# Exploring substitutions in a minibinder for a Nostocales beta-propeller protein

The target is a TEP-1 C-terminal beta-propeller domain-containing protein from Nostocales.

Target sequence: MALTPDGKTVIYHSYNTIKIWDLVTGTESFTLQGHSSLVEAIALTPDGKTLISASRDNTIKIWDLATRKEIATFTGESPINCCTVAPDGVTIVAGEESGRLHFLRLQGKVTDE

Starting binder: SENDLYTDKMLKQIIRFVRRKVKSGRMSREAAITFLNAVIEEYEKDGYYEHAEALKALIKEIQ

A model of the two together, with the target as the first chain:
């Protein structure tokens, strides 16, 4: 589960979905759908703008909370059961049930490859 | 079942999260109670009555 930095929003996973709860209005604001199996973990960037989710569907998904859109998906070989955002706000670490680790970096701009 | 184990795990996370955020002042007691009542409704709808009772006990603790 996560709380946004302004303390106004709770984010929690429920089976295949991620629910955004508005603490000011006391109502569900919206739901993020896209995972095809249980969401095991979520993590929020320190600025509260980007959400990371790890699922038994073997994927890590990156979400833009302002647009409510999935902006990236990374596929592992087994269920992803944990994830975190480093204090730098740009490094993501996620773990597969197998013990394999993923190190991902959020970039504010697409760089030339 | 896989759903029962998942729901047990989620219940523990919800209780730990709400206790911590209310104690630290990051979440008001009123906001926490409103949120917990919504989750209780979902649990009762899905037949997770013991899980709902655990959240009702948490509401009494933080009131």
């Amino acid at each position: 589960m996560a709380l946004t930095p302004d303390g106004k929003t709770v984010i929690y996973h429920s089976y295949n979905t991620i629910k955004i709860w508005d603490l000011v209005t006391g109502t569900e604001s919206f739901t993020l759908q896209g995972h095809s199996s249980l969401v095991e973990a979520i993590a929020l960037t320190p600025d509260g703008k980007t959400l990371i989710s790890a699922s038994r569907d073997n994927t890590i998904k990156i979400w833009d909370l302002a647009t409510r859109k999935e902006i990236a998906t990374f596929t592992g070989e087994s269920p992803i059961n944990c994830c975190t955002v480093a204090p730098d706000g740009v490094t993501i670490v996620a773990g597969e049930e197998s013990g394999r680790l993923h190190f991902l970096r959020l970039q504010g701009k697409v760089t030339d490859e | 079942s896989e759903n029962d184990l998942y729901t047990d795990k989620m219940l523990k996370q919800i209780i730990r999260f709400v206790r911590r955020k209310v104690k630290s002042g990051r979440m008001s007691r009123e906001a926490a109670i409103t949120f917990l009542n919504a989750v209780i409704e979902e649990y009762e709808k899905d037949g997770y009555y013991e899980h709902a009772e655990a959240l009702k006990a948490l509401i009494k603790e933080i009131q």

Every structure and every effect on binding described here is a computational prediction, not a measurement.

## 1. Position 6

The first candidate has glutamate in place of the binder's Tyr6, and its predicted affinity is far lower than that of the starting design, which stays the reference. From helix 1, Tyr6 hydrogen-bonds to the target's His13 and to the backbone of its Tyr15 and Val39, while resting against its Tyr15, Leu38 and Val39. The candidate cannot be placed reliably on the target. A shorter, charged side chain probably cannot supply both the ring surface and the reach of the hydroxyl.

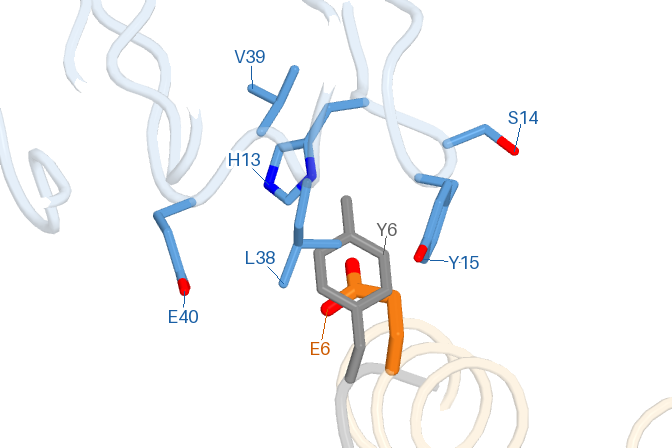
Glutamate (new side chain, orange) in place of Tyr6 (old side chain, gray), with target residues in blue, including His13, Tyr15, Leu38 and Val39. Each close-up shows one of several predicted models, with close polar atoms joined by dashes; only those that persist from model to model count as bonds in the text.

## 2. Positions 9 and 31

With glutamine in place of Lys9 and leucine in place of Ala31, predicted affinity falls sharply, and the reference stands. Lys9 forms a salt bridge with the target's Glu40, and Ala31, in helix 2, sits against the target's Leu23. No dependable bound structure emerges. Removing the charge or crowding a small residue's space could each be responsible.

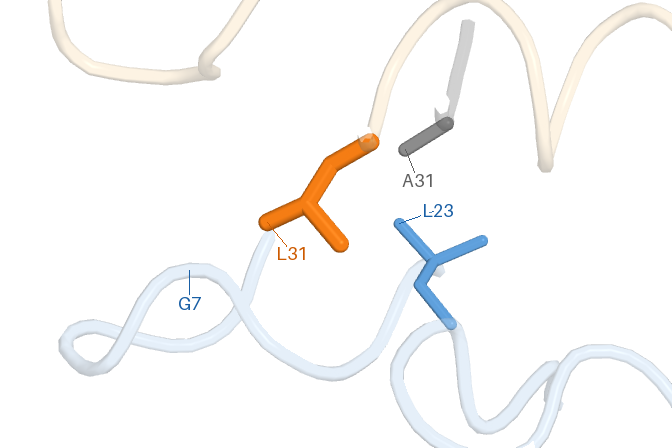
Leucine in place of Ala31, with the target's Gly7 and Leu23.

## 3. Position 26

Phenylalanine in place of Arg26 is computed to be unfavorable and is not kept. In the loop between the binder's helices, Arg26 lies against the target's Leu3 and hydrogen-bonds to the backbone of its Pro5. Phenylalanine still touches Leu3 but has no donor for that bond, which may explain the cost.

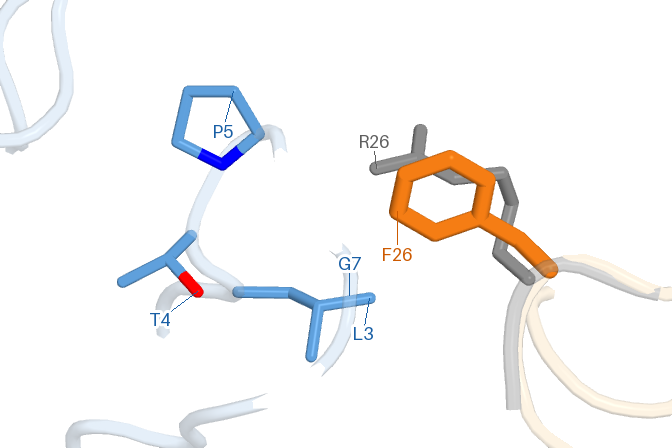
Phenylalanine in place of Arg26, with the target's Leu3 and Pro5.

## 4. Positions 13 and 26

A candidate with serine in place of Gln13 and asparagine in place of Arg26 is predicted to bind worse, leaving the reference unchanged. Gln13, in helix 1, only grazes the target's Met1 and His13, and serine grazes Met1 alone. Asparagine loses the bond to the target's Pro5 and scarcely reaches its Leu3 and Gly7. The binder's Tyr6 also trades contact with the target's Val39 for contact with His13. Position 26 gives up more than position 13, making it the likelier cause.

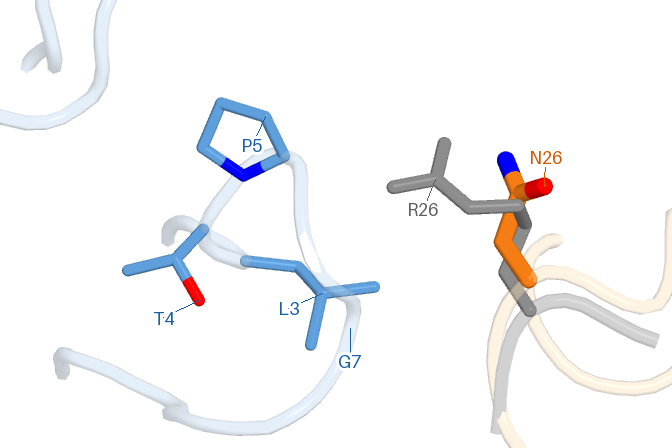
Asparagine in place of Arg26, with the target's Leu3, Pro5 and Gly7.

## 5. Positions 13 and 35

Glutamate in place of Gln13, together with leucine in place of Phe35, raises predicted affinity, and this candidate becomes the reference. Glu13 settles against the target's Met1 and hydrogen-bonds to its backbone. In helix 2, Phe35 contacts the target's Met1, Val10, Tyr12 and Trp21, whereas leucine keeps only Val10 and Trp21. The new hydrogen bond may help, or the smaller hydrophobic side chain may fit more comfortably, but the two effects cannot be separated.

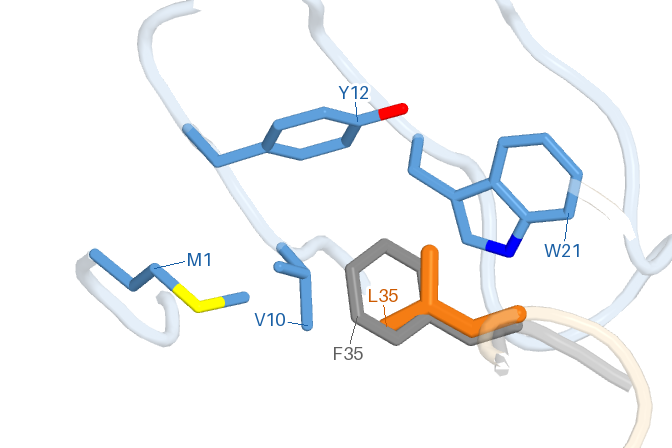
Leucine in place of Phe35, with the target's Met1, Val10, Tyr12 and Trp21.

## 6. Positions 13 and 35

Putting glutamine in place of Glu13 and tyrosine in place of Leu35 gives a much lower predicted affinity, so neither is retained. The reference has Glu13 on the target's Met1 and Leu35 on its Val10 and Trp21, but this candidate's placement is uncertain. Glutamine is compatible with a bound structure in the starting design, so suspicion falls on tyrosine. Since phenylalanine also fits there, the extra hydroxyl may be too bulky or too polar for this patch.

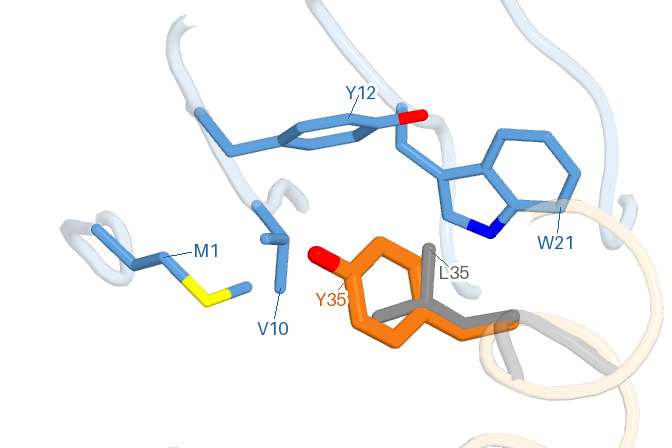
Tyrosine in place of Leu35, overlaid on the reference pose, with the target's Met1, Val10, Tyr12 and Trp21.

## 7. Position 39

Predicted affinity rises with isoleucine in place of the binder's Val39, making this the new reference. From helix 2, valine hardly reaches the target's Tyr12, while isoleucine packs against it. The additional carbon probably fills a small gap beside the aromatic ring, and as the only substitution, it can take the credit.

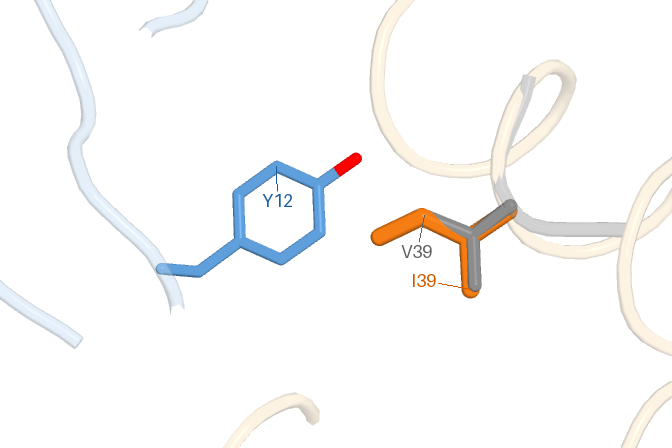
Isoleucine in place of the binder's Val39, with the target's Tyr12.

## 8. Positions 6 and 13

This candidate carries asparagine in place of Tyr6 and alanine in place of Glu13. It is predicted to bind far worse and is set aside, with no trustworthy complex to inspect. Alanine cannot make the side-chain hydrogen bond of Glu13 to the target's Met1. Asparagine can form hydrogen bonds, but is probably too short to span the target's His13, Tyr15, Leu38 and Val39 as tyrosine does. Candidate 1 suggests that losing Tyr6 could suffice.

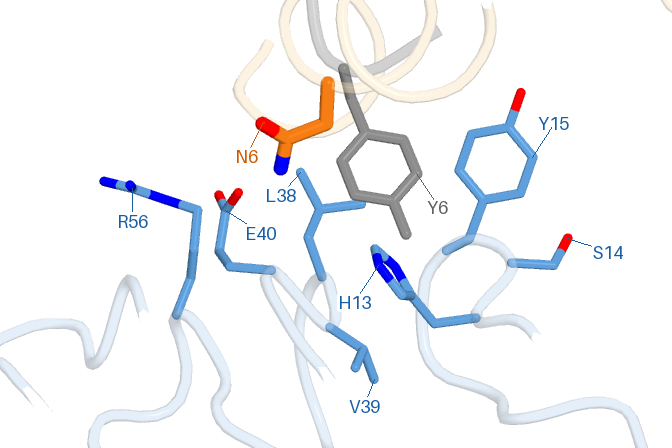
Asparagine in place of Tyr6, overlaid on the reference pose, with the target's His13, Tyr15, Leu38 and Val39.

## 9. Positions 3 and 13

Glutamine in place of Asn3 and arginine in place of Glu13 lower predicted affinity, and the reference holds. Near the start of helix 1, Gln3 preserves asparagine's contact with the target's Tyr15 and adds a hydrogen bond to it, but the binder's Thr7 loses its own bond to that residue. Arg13 leaves the target's Met1 and bonds to the backbone of its Glu40, while the binder's Tyr6 no longer packs against the target's His13. The new bonds apparently do not repay what is lost.

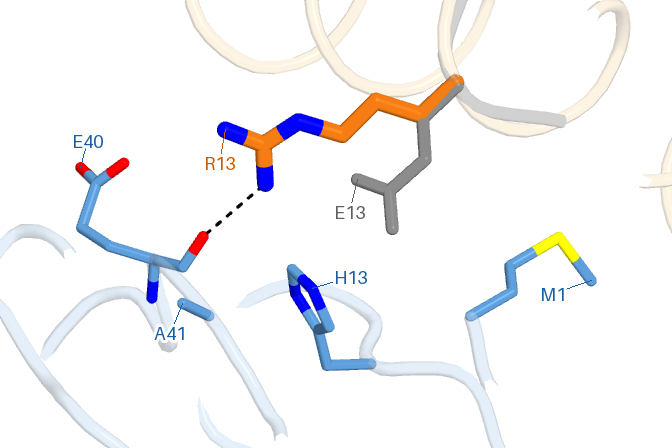
Arginine in place of Glu13, with the target's Met1, His13 and Glu40.

## 10. Positions 17 and 42

The pairing of asparagine in place of Phe17 and arginine in place of Glu42 is computed to be strongly unfavorable and is dropped. Its binding geometry is left unresolved. Phe17, in helix 1, covers the target's Met1, Ala2, Leu3 and Val10, a nonpolar surface poorly suited to a small amide. Glu42, in helix 2, forms a salt bridge with the target's Lys19 but also lies near its Glu28, so reversing the charge could exchange one repulsion for another. Either substitution may contribute.

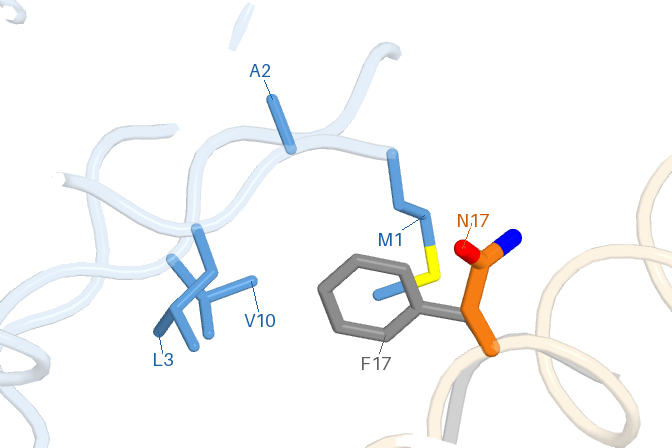
Asparagine in place of Phe17, overlaid on the reference pose, with the target's Met1, Ala2, Leu3 and Val10.

## 11. Positions 6 and 39

With phenylalanine in place of Tyr6 and threonine in place of Ile39, predicted affinity is far lower, and the reference stays. No convincing arrangement on the target is found. Phenylalanine retains the ring but lacks the hydroxyl available for hydrogen bonding around the target's His13, Tyr15 and Val39. Threonine offers the target's Tyr12 a shorter, more polar partner. The result suggests that the hydroxyl matters, although the second substitution prevents a firm conclusion.

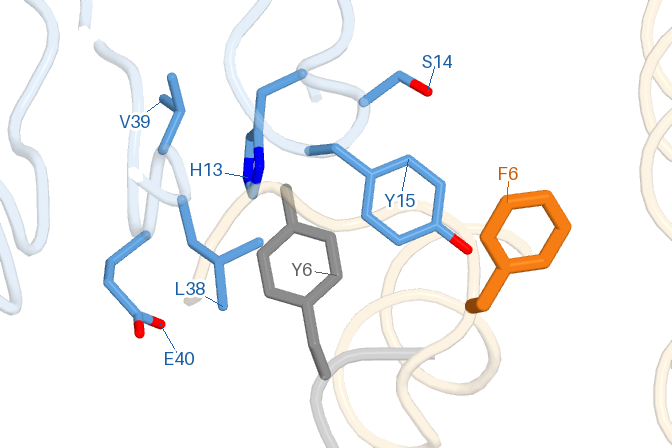
Phenylalanine in place of Tyr6, overlaid on the reference pose, with the target's His13, Tyr15, Leu38 and Val39.

## 12. Positions 27 and 34

Isoleucine in place of Met27 and aspartate in place of Thr34 give a candidate that is predicted to bind better and takes over as the reference. In the binder's loop, methionine touches the target's Leu23, while isoleucine contacts both Leu23 and Leu3. Asp34, in helix 2, lies against the target's Gly26 just as threonine does, and the binder's Leu35 gains contact with the target's Tyr12. Better hydrophobic packing is a plausible explanation, though neither substitution is tested alone.

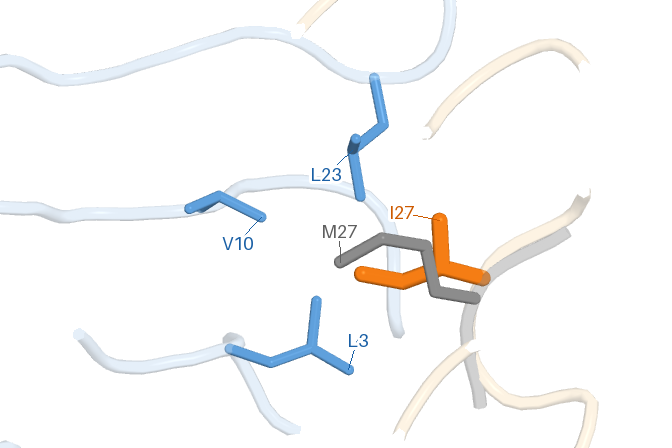
Isoleucine in place of Met27, with the target's Leu3, Val10 and Leu23.

## 13. Positions 3 and 42

Predicted affinity falls steeply with aspartate in place of Asn3 and tyrosine in place of Glu42, so both are discarded. The candidate has no well-defined bound position. In the reference, Asn3 rests on the target's Tyr15, and Glu42 now only brushes its Lys19. A new charge beside the Tyr15 ring or added bulk near Lys19 might interfere, but these modest contacts do not explain so large a drop.

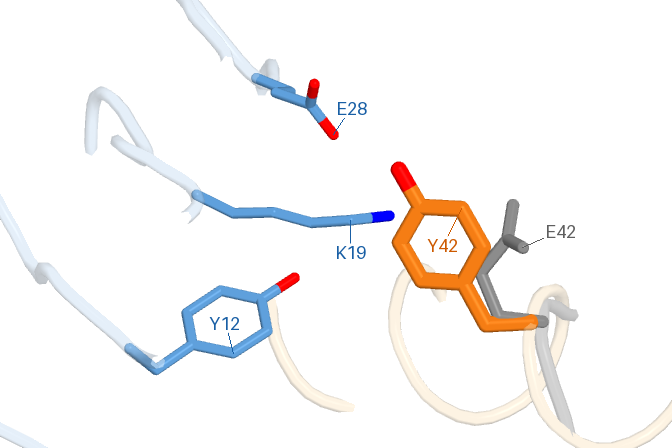
Tyrosine in place of Glu42, overlaid on the reference pose, with the target's Tyr12, Lys19 and Glu28.

## 14. Positions 10 and 27

Leucine in place of Met10, combined with phenylalanine in place of Ile27, is computed to be highly unfavorable and is not adopted. In helix 1, Leu10 maintains methionine's contact with the target's His13. Phe27 keeps the target's Leu23 but exchanges Leu3 for Val10, and the binder's Glu13 stops packing against the target's Met1. The larger ring may shift the fit, though the contacts account only partly for the size of the loss.

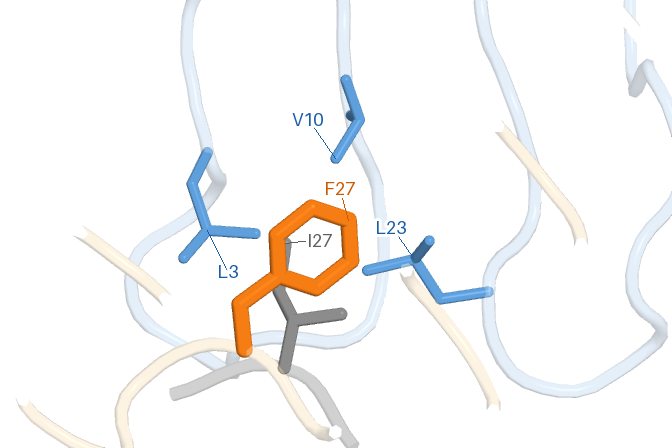
Phenylalanine in place of Ile27, with the target's Leu3, Val10 and Leu23.

## 15. Position 14

Threonine in place of Ile14 leaves predicted affinity essentially unchanged, and the reference keeps isoleucine. Both side chains reach the target's Met1 from helix 1. The binder's Lys9 gains a hydrogen bond to the backbone of the target's Glu40, while Glu13 loses its bond and packing with Met1. These changes may offset each other, or the Glu13 contacts may simply matter little.

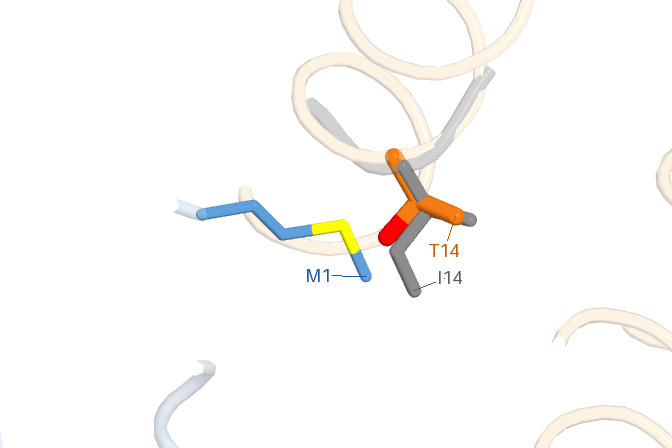
Threonine in place of Ile14, with the target's Met1.

## 16. Positions 26 and 38

A candidate with leucine in place of Arg26 and isoleucine in place of Ala38 is predicted to bind much worse and does not replace the reference. Leu26 touches the target's Leu3, as arginine does; the earlier bond to Pro5 is already absent from this reference. In helix 2, Ile38 contacts the target's Trp21, as alanine does, but the binder's Asp34 loses contact with the target's Gly26. The bulkier residue may push helix 2 outward, although the contacts alone do not establish the cause.

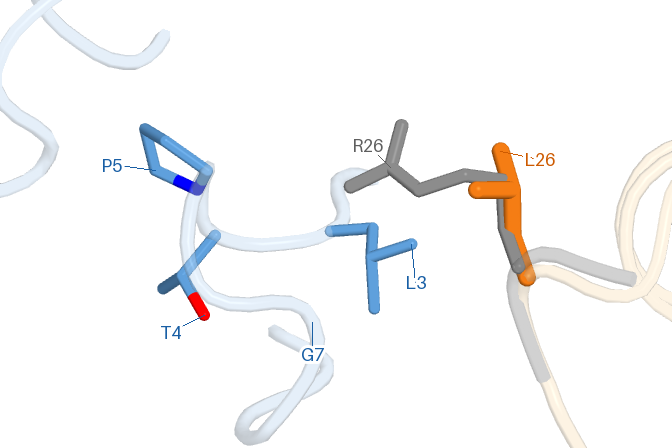
Leucine in place of Arg26, with the target's Leu3 and Pro5.

## The best design and what the target favors

Candidate 12 is the best overall, carrying Glu13, Ile27, Asp34, Leu35 and Ile39 as its changes from the start. Its predicted affinity is far higher than the starting design's, and its interface is modelled with confidence.

Final binder: SENDLYTDKMLKEIIRFVRRKVKSGRISREAAIDLLNAIIEEYEKDGYYEHAEALKALIKEIQ

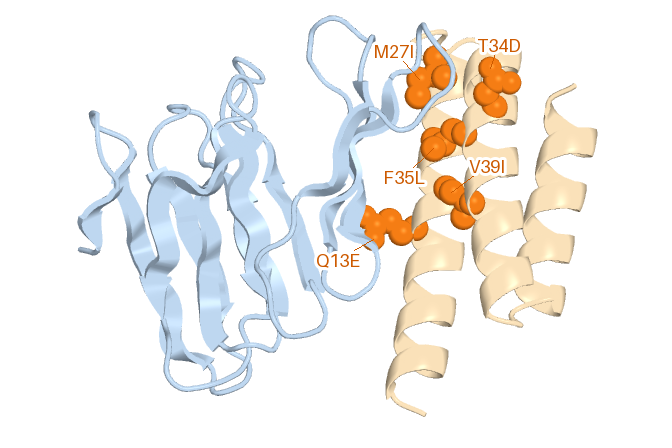
The final complex, with the target pale blue, the binder pale orange and the side chains that differ from the start as orange spheres.

On helix 1, the predictions favor keeping Tyr6, whose ring and hydroxyl suit the target's His13, Tyr15, Leu38 and Val39. Every candidate replacing it has far lower predicted affinity. They also support a large hydrophobic residue at position 17, over the target's Met1, Ala2, Leu3 and Val10, and a positive charge at position 9, facing its Glu40, although both are changed only in pairs. The binder's Glu2 forms a salt bridge with the target's Arg56 but is untested. Glutamate appears suitable at position 13, and position 14 tolerates isoleucine or threonine.

In the loop and helix 2, the predictions favor medium-sized aliphatic side chains: Ile27 against the target's Leu3 and Leu23, Leu35 against its Val10, Tyr12 and Trp21, and Ile39 against its Tyr12. Only the benefit of Ile39 is isolated. Arginine remains the preferred residue at binder position 26.

The predictions argue against shortening or removing the hydroxyl of Tyr6 and, more tentatively, against phenylalanine at binder position 27, tyrosine at 35, enlarging Ala31 or Ala38, and the tested replacements of Asn3 and Glu42. Overall, they favor preserving the polar contacts of helix 1 while making small adjustments to the hydrophobic fit.